# Nanobody design against an ArsR/SmtB family metalloregulator

The target was a metalloregulator ArsR/SmtB family transcription factor from Gammaproteobacteria.

Target sequence: MNQIDISPLALFKCLAQDTRLKTLLLLSEKGPLCVCDLTESLKLSQPKISRHLADLRACQLVTDERRGKWVYYHLNPALPHWVTSVLNTTLNNNSEYLGEALSQLCCATTCD

Starting nanobody, numbered sequentially along the chain: QVQLQESGGGLVQAGGSLRLSCAASGRTFSRYNMGWFRQAPGKEREFVTAIAAYNGFTNYADSVKGRFTISRDNAKNTAYLQMNSLKPEDTAVYYCAGNSGWIGYNSDYIDYWGQGTQVTVSS

The predicted pose of the binder on its target:
């Protein structure tokens, strides 16, 4: 698989914002999510979430995919293993950081 | 502690269909993202498909799009892989995967694997 080349400094600069970090951790845990999922999970306005997603795309950390009338964001599949390891390790060792955001996604039937 | 057991593999002629099942033991099946990987002789284990626990989002490897369908039945603690229009290139051992995080192409972070079931497609 062809992998993108991202420096550690570039990665951590992009992650050094609460909403961007939480967004990436949610995508690492739950898989692809749309903007409405993220607004419900993070309790932020849709324009604010969309701006952070644009920043994450500019960092090459997320990509989007249209499925019908919805756009789903997901981790960039070309991310090198060391980057996904950082995200997974962070997620696995910091459950309380994402806890409220995960609980606010708990109503899966509302997003069907 | 989750155990995964695949079934439904076998020998089939090219153009045929098979349905694989992956039965999970344990009380938390509905929380796990589920997927299928496969390994052909002499090749690395590769991603086939995954289905998200949260919203049912499905992803497929390009080589199987349009032919394979993943589904899950939380009431039966079972994931399924419907394989249609099978080709000899689909011959492999198919492994069920269960993961608390999303299932991407990288198999290094999979929590649970099944034992595998052989699918052989003859021409």
């Amino acid at each position: 698989m062809n992998q993108i080349d991202i420096s550690p400094l570039a990665l951590f600069k992009c992650l050094a914002q609460d909403t961007r970090l939480k967004t990436l951790l949610l995508l690492s845990e739950k898989g692809p999510l749309c903007v409405c999922d993220l607004t419900e999970s993070l309790k932020l306005s849709q324009p604010k979430i969309s701006r952070h997603l644009a920043d994450l795309r500019a960092c090459q950390l997320v990509t989007d995919e249209r499925r019908g009338k919805w756009v789903y964001y997901h981790l960039n599949p070309a991310l090198p293993h060391w980057v996904t390891s950082v995200l997974n390790t962070t997620l696995n060792n910091n459950s309380e950081y994402l806890g409220e955001a995960l609980s606010q996604l708990c109503c899966a039937t509302t997003c069907d | 502690q989750v155990q995964l057991q695949e079934s439904g593999g076998g020998l089939v002629q090219a153009g045929g269909s098979l349905r694989l099942s992956c039965a999970a033991s344990g009380r938390t099946f509905s929380r796990y993202n589920m997927g299928w990987f496969r390994q052909a002789p002499g090749k690395e284990r590769e991603f086939v498909t995954a289905i998200a626990a949260y919203n049912g989002f499905t992803n497929y490897a390009d080589s199987v799009k349009g032919r394979f369908t993943i589904s899950r039945d939380n009431a039966k603690n079972t994931a399924y892989l419907q394989m249609n229009s099978l080709k000899p290139e689909d011959t492999a051992v198919y492994y069920c995967a269960g993961n608390s995080g999303w299932i991407g192409y990288n198999s290094d972070y999979i929590d649970y694997w099944g034992q595998g079931t052989q699918v052989t497609v003859s021409s």

Every structure and outcome described here came from computation, and none from a binding measurement.

## Step 1: N106Y

Replacing Asn106 in the nanobody's CDR3 with tyrosine was predicted to be beneficial. The asparagine had reached only the target's His81, packing against it and forming a hydrogen bond. Tyrosine lay against target Pro80, His81 and Thr84, and hydrogen-bonded to Gln3 and to the backbone of Leu79 and His81. Nearby, the nanobody's Tyr109 moved its hydrogen bond from target Ser85 to Thr89.

A long aromatic side chain with a polar tip probably suited this patch, which offered both a surface to cover and backbone groups to pair with. The variant became the current lead.

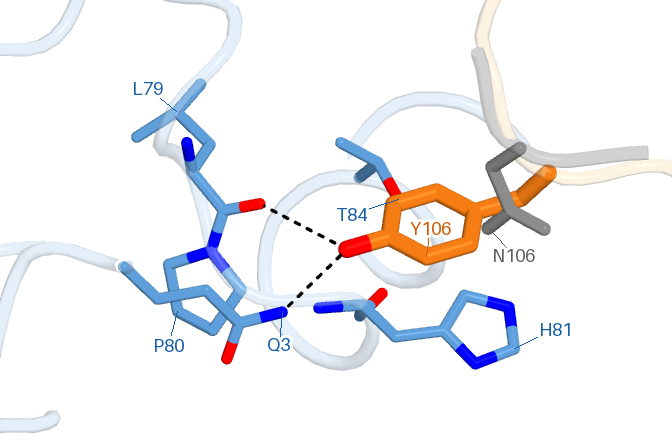
N106Y beside target Gln3, Leu79, Pro80, His81 and Thr84, with the old side chain in gray, the new one in orange and target residues in blue. The close-ups each come from a single predicted structure, whose polar contacts are dashed; the discussion ignores those that don't recur across predictions.

## Step 2: Y54F

The Y54F swap in CDR2 was predicted to be neutral. The nanobody's Tyr54 had rested on target Leu33, Asp37 and Leu105, with a hydrogen bond to Asp37. Phenylalanine gave up that bond, kept the packing and also reached target Thr110. This suggested that the ring supplied most of the position's value, or that the added contact made up for the missing hydroxyl. The current lead kept Tyr54.

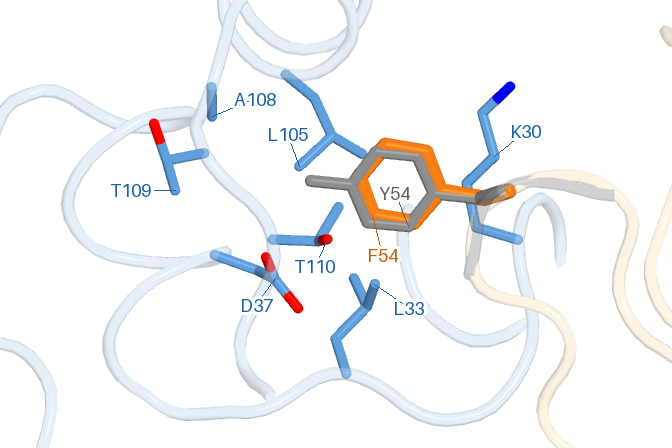
Y54F among target residues including Lys30, Leu33, Asp37, Leu105 and Thr110.

## Step 3: Y106S

Serine at CDR3 position 106 was predicted to be deleterious. It only grazed target His81, whereas the tyrosine had covered Pro80, His81 and Thr84 and bonded to Gln3 and the target backbone. Serine also carries a hydroxyl, but presumably held it too close to the nanobody's own backbone to reach those partners. Tyr106 stayed.

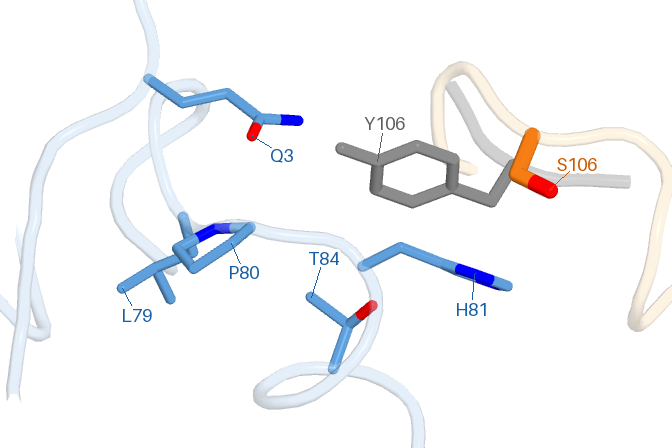
Y106S with target Gln3, Leu79, Pro80, His81 and Thr84.

## Step 4: G101V

For G101V, also in CDR3, the predicted effect was deleterious. The nanobody's Gly101 had made only faint contact with target Ser28 and Glu29. Valine added packing against Glu29 and Leu91, but the nanobody's Asn33, in CDR1, lost its hydrogen bond to the backbone of target Glu29.

A nonpolar side chain that branches close to the main chain may have disturbed the local fit while offering no hydrogen bond in return. The swap was dropped.

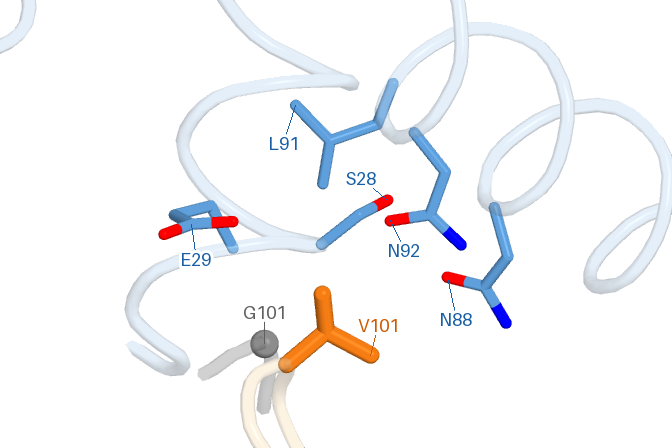
G101V near target Ser28, Glu29, Asn88, Leu91 and Asn92.

## Step 5: Y106G

Removing the side chain at nanobody position 106 with Y106G was predicted to be strongly deleterious. The tyrosine's packing and hydrogen bonds gave way to a glancing contact with target His81. The losses spread along CDR3: Asp108 no longer bonded to target His81, and Tyr109 lost both its packing on target Ser85 and its bond to Thr89.

Glycine's flexibility may have loosened the surrounding loop, which would explain why it fared worse than serine. The current lead was unchanged.

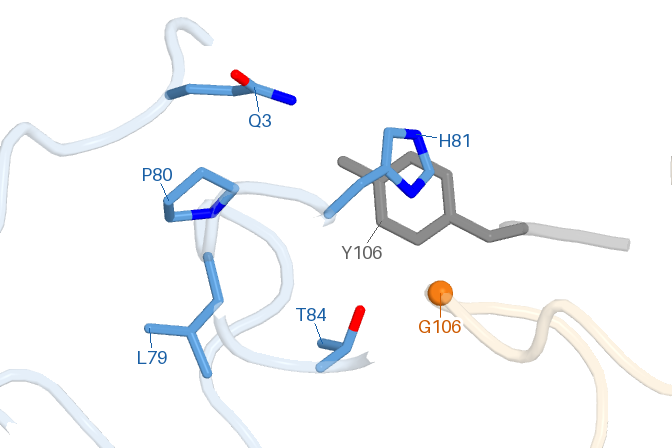
Y106G opposite target Gln3, Leu79, Pro80, His81 and Thr84.

## Step 6: Y106F

The Y106F swap, which removed only the hydroxyl from this CDR3 residue, was predicted to be strongly deleterious. The variant could not be placed reliably on the target, so there were no new contacts to compare. Tyrosine's hydrogen bonds to target Gln3 and the backbone of Leu79 and His81 pointed to a likely cause: a ring without a polar tip could not satisfy this site. Tyr106 was retained.

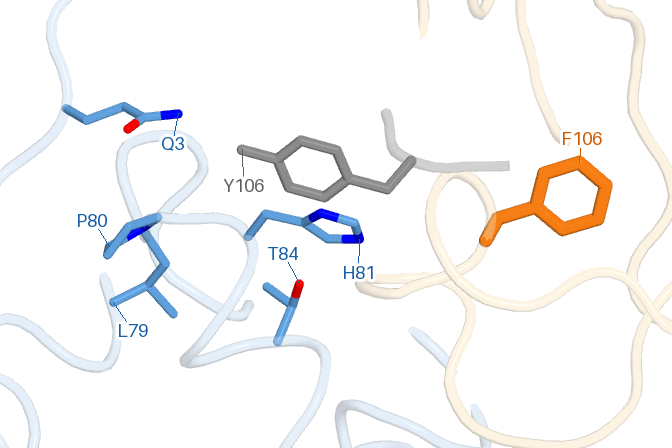
Y106F, with the variant laid onto the earlier design's pose, beside target Gln3, Leu79, Pro80, His81 and Thr84.

## Step 7: F57L

In CDR2, F57L was predicted to have a strongly deleterious effect. The nanobody's Phe57 had packed against target Pro32, Arg67 and Tyr72, while the leucine variant yielded no trustworthy binding arrangement.

Proline rings, arginine's flat charged group and other aromatics are all good partners for an aromatic face. Leucine is hydrophobic too, but smaller and not planar, so shape and aromatic character probably mattered here. The current lead kept Phe57.

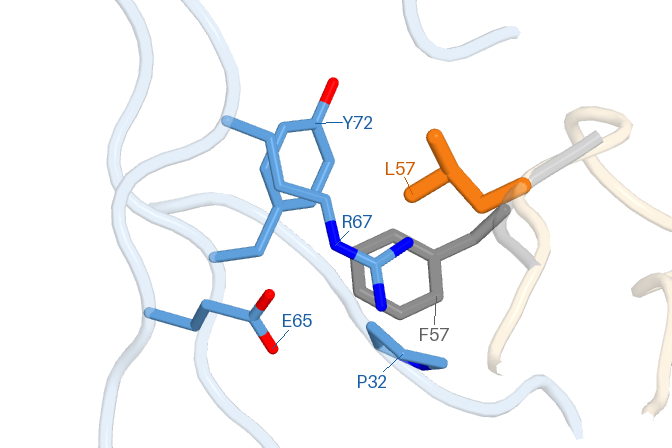
F57L with target Pro32, Glu65, Arg67 and Tyr72.

## Step 8: W102F+Y106S+Y109N

Together, the CDR3 swaps W102F+Y106S+Y109N were predicted to be strongly deleterious, and the position of the nanobody on the target became uncertain. Its Trp102 had packed on target Gly31 and Pro32 and paired backbone to backbone with Ser28 and Glu29. Its Tyr106 had held the patch around target His81, and its Tyr109 had contacted target Ser85, Asn88 and Thr89.

All these side chains shrank at once. Y106S had already been unfavorable alone, but the further decline could not be assigned to either of the other swaps individually. None was carried forward.

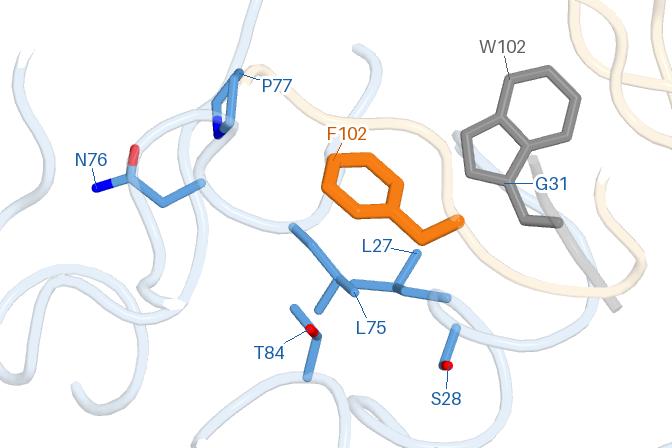
W102F, part of W102F+Y106S+Y109N, near target residues including Leu27, Ser28, Gly31 and Leu75.

## Step 9: G101N+Y105S+Y109F

The CDR3 combination G101N+Y105S+Y109F was predicted to be beneficial. Where glycine had scarcely met the target, the nanobody's Asn101 packed against target Glu29 and Leu91 and hydrogen-bonded to Asn92. The other swaps removed contacts. Tyr105 had rested on target Met1, and Tyr109 had engaged target Ser85, Asn88 and Thr89, but neither Ser105 nor Phe109 touched the target consistently in this model. Elsewhere, the nanobody's Tyr54 gained packing on target Lys30, and its Asp108 on target His81.

Asn101 was a plausible contributor, since it reached the same surface as valine had while adding a polar partner for target Asn92. No variant isolated it, however, so the gain belonged to the set. All three swaps entered the current lead.

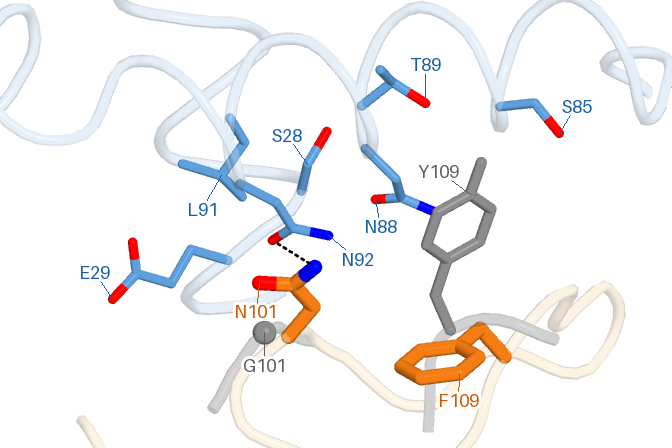
G101N and Y109F near target Glu29, Ser85, Asn88, Thr89, Leu91 and Asn92.

## Step 10: Y54W

Enlarging the CDR2 residue Tyr54 to tryptophan was predicted to be deleterious. The new ring still lay on target Lys30, Leu33, Asp37 and Leu105, and touched Cys107 in place of Thr110. It lacked tyrosine's hydrogen bonds to target Asp37 and the backbone of Leu105.

Phenylalanine had been tolerated without a hydroxyl in an earlier lead, so the missing bonds were probably not the whole explanation. The bulkier indole may also have fitted less well. Tyr54 remained.

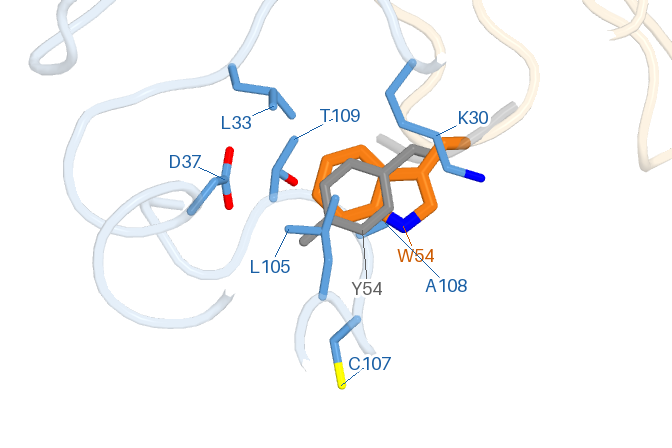
Y54W among target residues including Lys30, Leu33, Asp37, Leu105 and Cys107.

## Step 11: S100H+N101K+W102I

A strongly deleterious outcome was predicted for S100H+N101K+W102I, a run of adjacent swaps in CDR3. No dependable model of the complex emerged. The nanobody's Ser100 had only brushed target Glu29, but its Asn101 had bonded to target Asn92 and its Trp102 had sat against the target's Ser28 to Pro32 stretch.

Losing the short amide and the large ring together could have undone this part of the interface, although the individual effects could not be separated. The current lead stood.

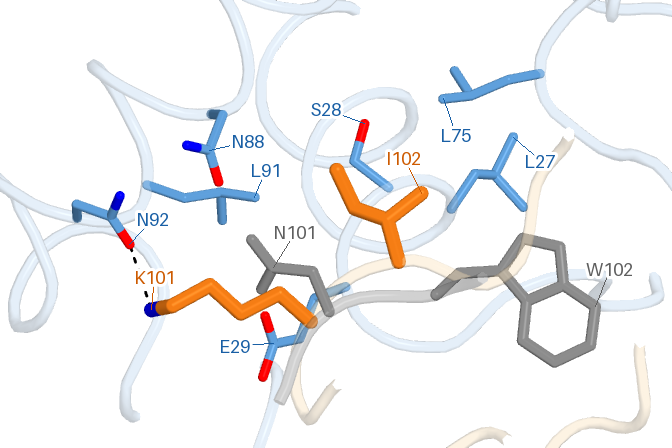
N101K and W102I near target Leu27, Ser28, Glu29, Asn88, Leu91 and Asn92.

## Step 12: N59H

The CDR2 swap N59H was predicted to be deleterious. The nanobody's Asn59 had no stable contact with the target, and histidine only skimmed target Arg67. The larger changes were elsewhere. Nanobody Asn101 gained a hydrogen bond to target Asn88, Trp102 packed on target Lys30, and Ile103 formed a backbone bond with target Ser28. Meanwhile, nanobody Asn33 lost its bond to the target Glu29 backbone, Tyr54 its packing on target Asp37, and Tyr106 its packing on target His81.

The contacts did not clearly explain how a peripheral swap produced this unfavorable exchange. It was not kept.

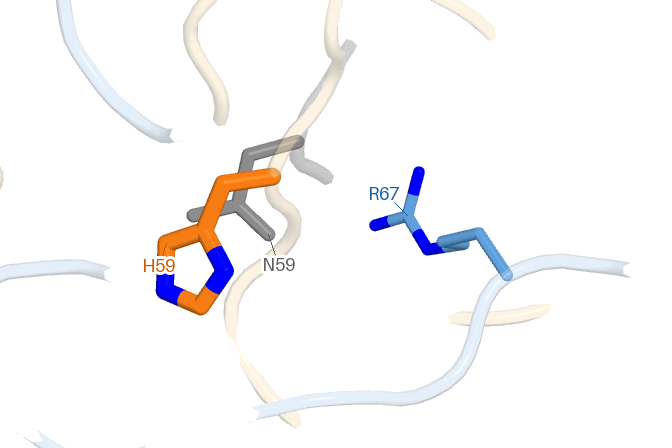
N59H beside target Arg67.

## Step 13: Y106F

Made this time in the lead carrying G101N+Y105S+Y109F, the CDR3 swap Y106F was again predicted to be strongly deleterious. Tyrosine had packed on target Pro80 and His81 and bonded to the His81 backbone. With phenylalanine, the nanobody shifted on the target and the ring found no lasting contact. The nanobody's Asn33 also lost its bond to the target Glu29 backbone, and its Asp108 came away from target His81.

The same outcome in a second background supported the inference that the hydroxyl helped fix the nanobody's orientation. Tyr106 stayed in the current lead.

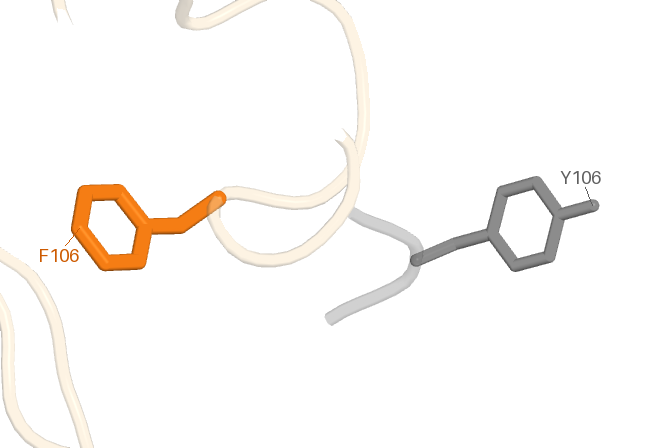
Y106F, with the old binder laid onto the new pose and no target residue close enough to be drawn.

## Step 14: S100R

Arginine in place of CDR3 Ser100 was predicted to be beneficial. Like serine, it made only marginal contact with target Glu29, while the neighboring nanobody Asn101 gained a hydrogen bond to target Asn88.

A positive charge near a glutamate could have helped, but no salt bridge appeared. The effect may instead have been indirect, through the positioning of the loop, and the arginine's own contacts did not account for it. S100R joined the current lead.

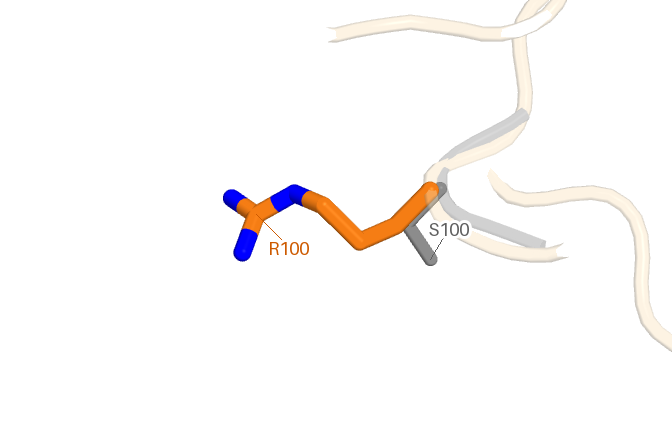
S100R, with no target residue close enough to be drawn.

## Step 15: W102Y

The CDR3 swap W102Y was predicted to be strongly deleterious, and it left the nanobody without a credible placement on the target. Its Trp102 had packed against target Gly31 and Pro32 while forming main-chain hydrogen bonds with Ser28 and Glu29.

Tyrosine has the same backbone groups, so the broad indole was probably needed to seat the loop where those bonds could form. This fitted the earlier combinations containing phenylalanine or isoleucine here, and this step isolated the position. Trp102 was kept.

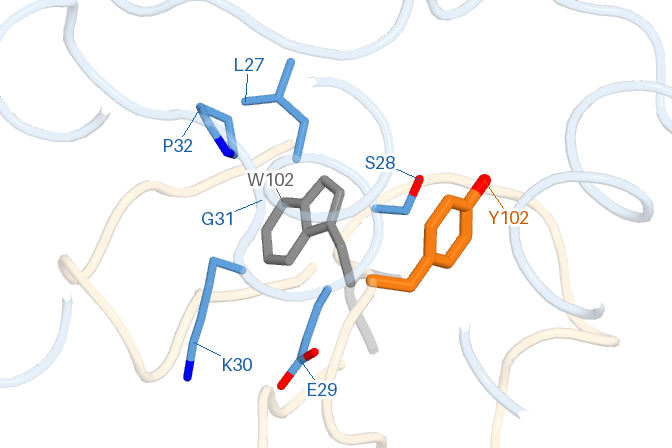
W102Y, with the variant laid onto the earlier design's pose, beside target Leu27 through Pro32.

## Step 16: Y54F+Y106N+S107A

Combining Y54F in CDR2 with Y106N+S107A in CDR3 was predicted to be strongly deleterious. The nanobody's Phe54 still packed on target Lys30, Leu33 and Leu105, but lost contact with Asp37 and the bond to the Leu105 backbone. Its Asn106 retained only a slight touch on target His81 from all of tyrosine's contacts, and its Asp108 lost both packing and hydrogen bonding with that histidine. Neither serine nor alanine at nanobody position 107 engaged the target steadily.

Y106N reversed the first step's gain and was the likeliest cause, though the other swaps could have contributed. The set was discarded.

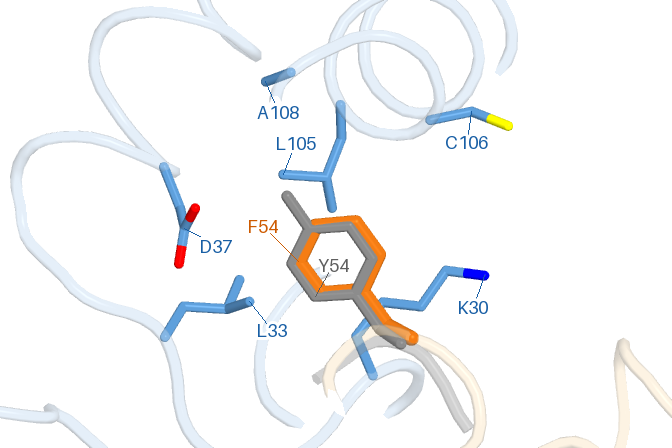
Y54F, part of Y54F+Y106N+S107A, with target residues including Lys30, Leu33, Asp37 and Leu105.

## Final design: S100R+G101N+Y105S+N106Y+Y109F

The best design overall was the lead from step 14, which was predicted to be far better than the starting nanobody and had a confidently modelled interface. In that model, the nanobody's Phe109 did pack on target Ser85 and Asn88.

Final sequence: QVQLQESGGGLVQAGGSLRLSCAASGRTFSRYNMGWFRQAPGKEREFVTAIAAYNGFTNYADSVKGRFTISRDNAKNTAYLQMNSLKPEDTAVYYCAGNRNWIGSYSDFIDYWGQGTQVTVSS

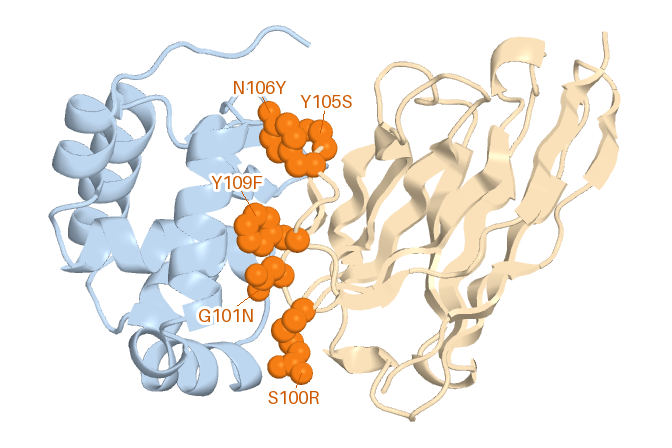
The whole final complex, with the target in pale blue, the nanobody in pale orange and the side chains that differ from the start as orange spheres.

## What the predictions favored for this target

The predictions favored aromatic side chains at nanobody positions 106, 102, 57 and 54, each with its own requirements. Position 106 needed tyrosine, apparently for both a ring against target Pro80, His81 and Thr84 and a hydroxyl for nearby polar groups. Position 102 favored tryptophan against target Gly31 and Pro32. Position 57 preferred phenylalanine to leucine among target Pro32, Arg67 and Tyr72. Position 54 accepted tyrosine or, as a single swap, phenylalanine against target Leu33 and Leu105.

Polar contacts supported these rings in the final model. Nanobody Asn33 and Asn55 bonded to the backbone of target Glu29 and Pro32 respectively, Thr58 to target Arg67, and Asp108 to target His81. Asn101, favored as part of a set with Ser105 and Phe109, reached target Asn88 and Asn92. Arginine was preferred to serine at nanobody position 100, despite little direct contact.

The predictions argued against shortening the nanobody's Tyr106 or removing its hydroxyl, and against smaller replacements for Trp102 or Phe57. Tryptophan at 54, histidine at 59 and valine at 101 were also best avoided, even though each made a new contact with the target.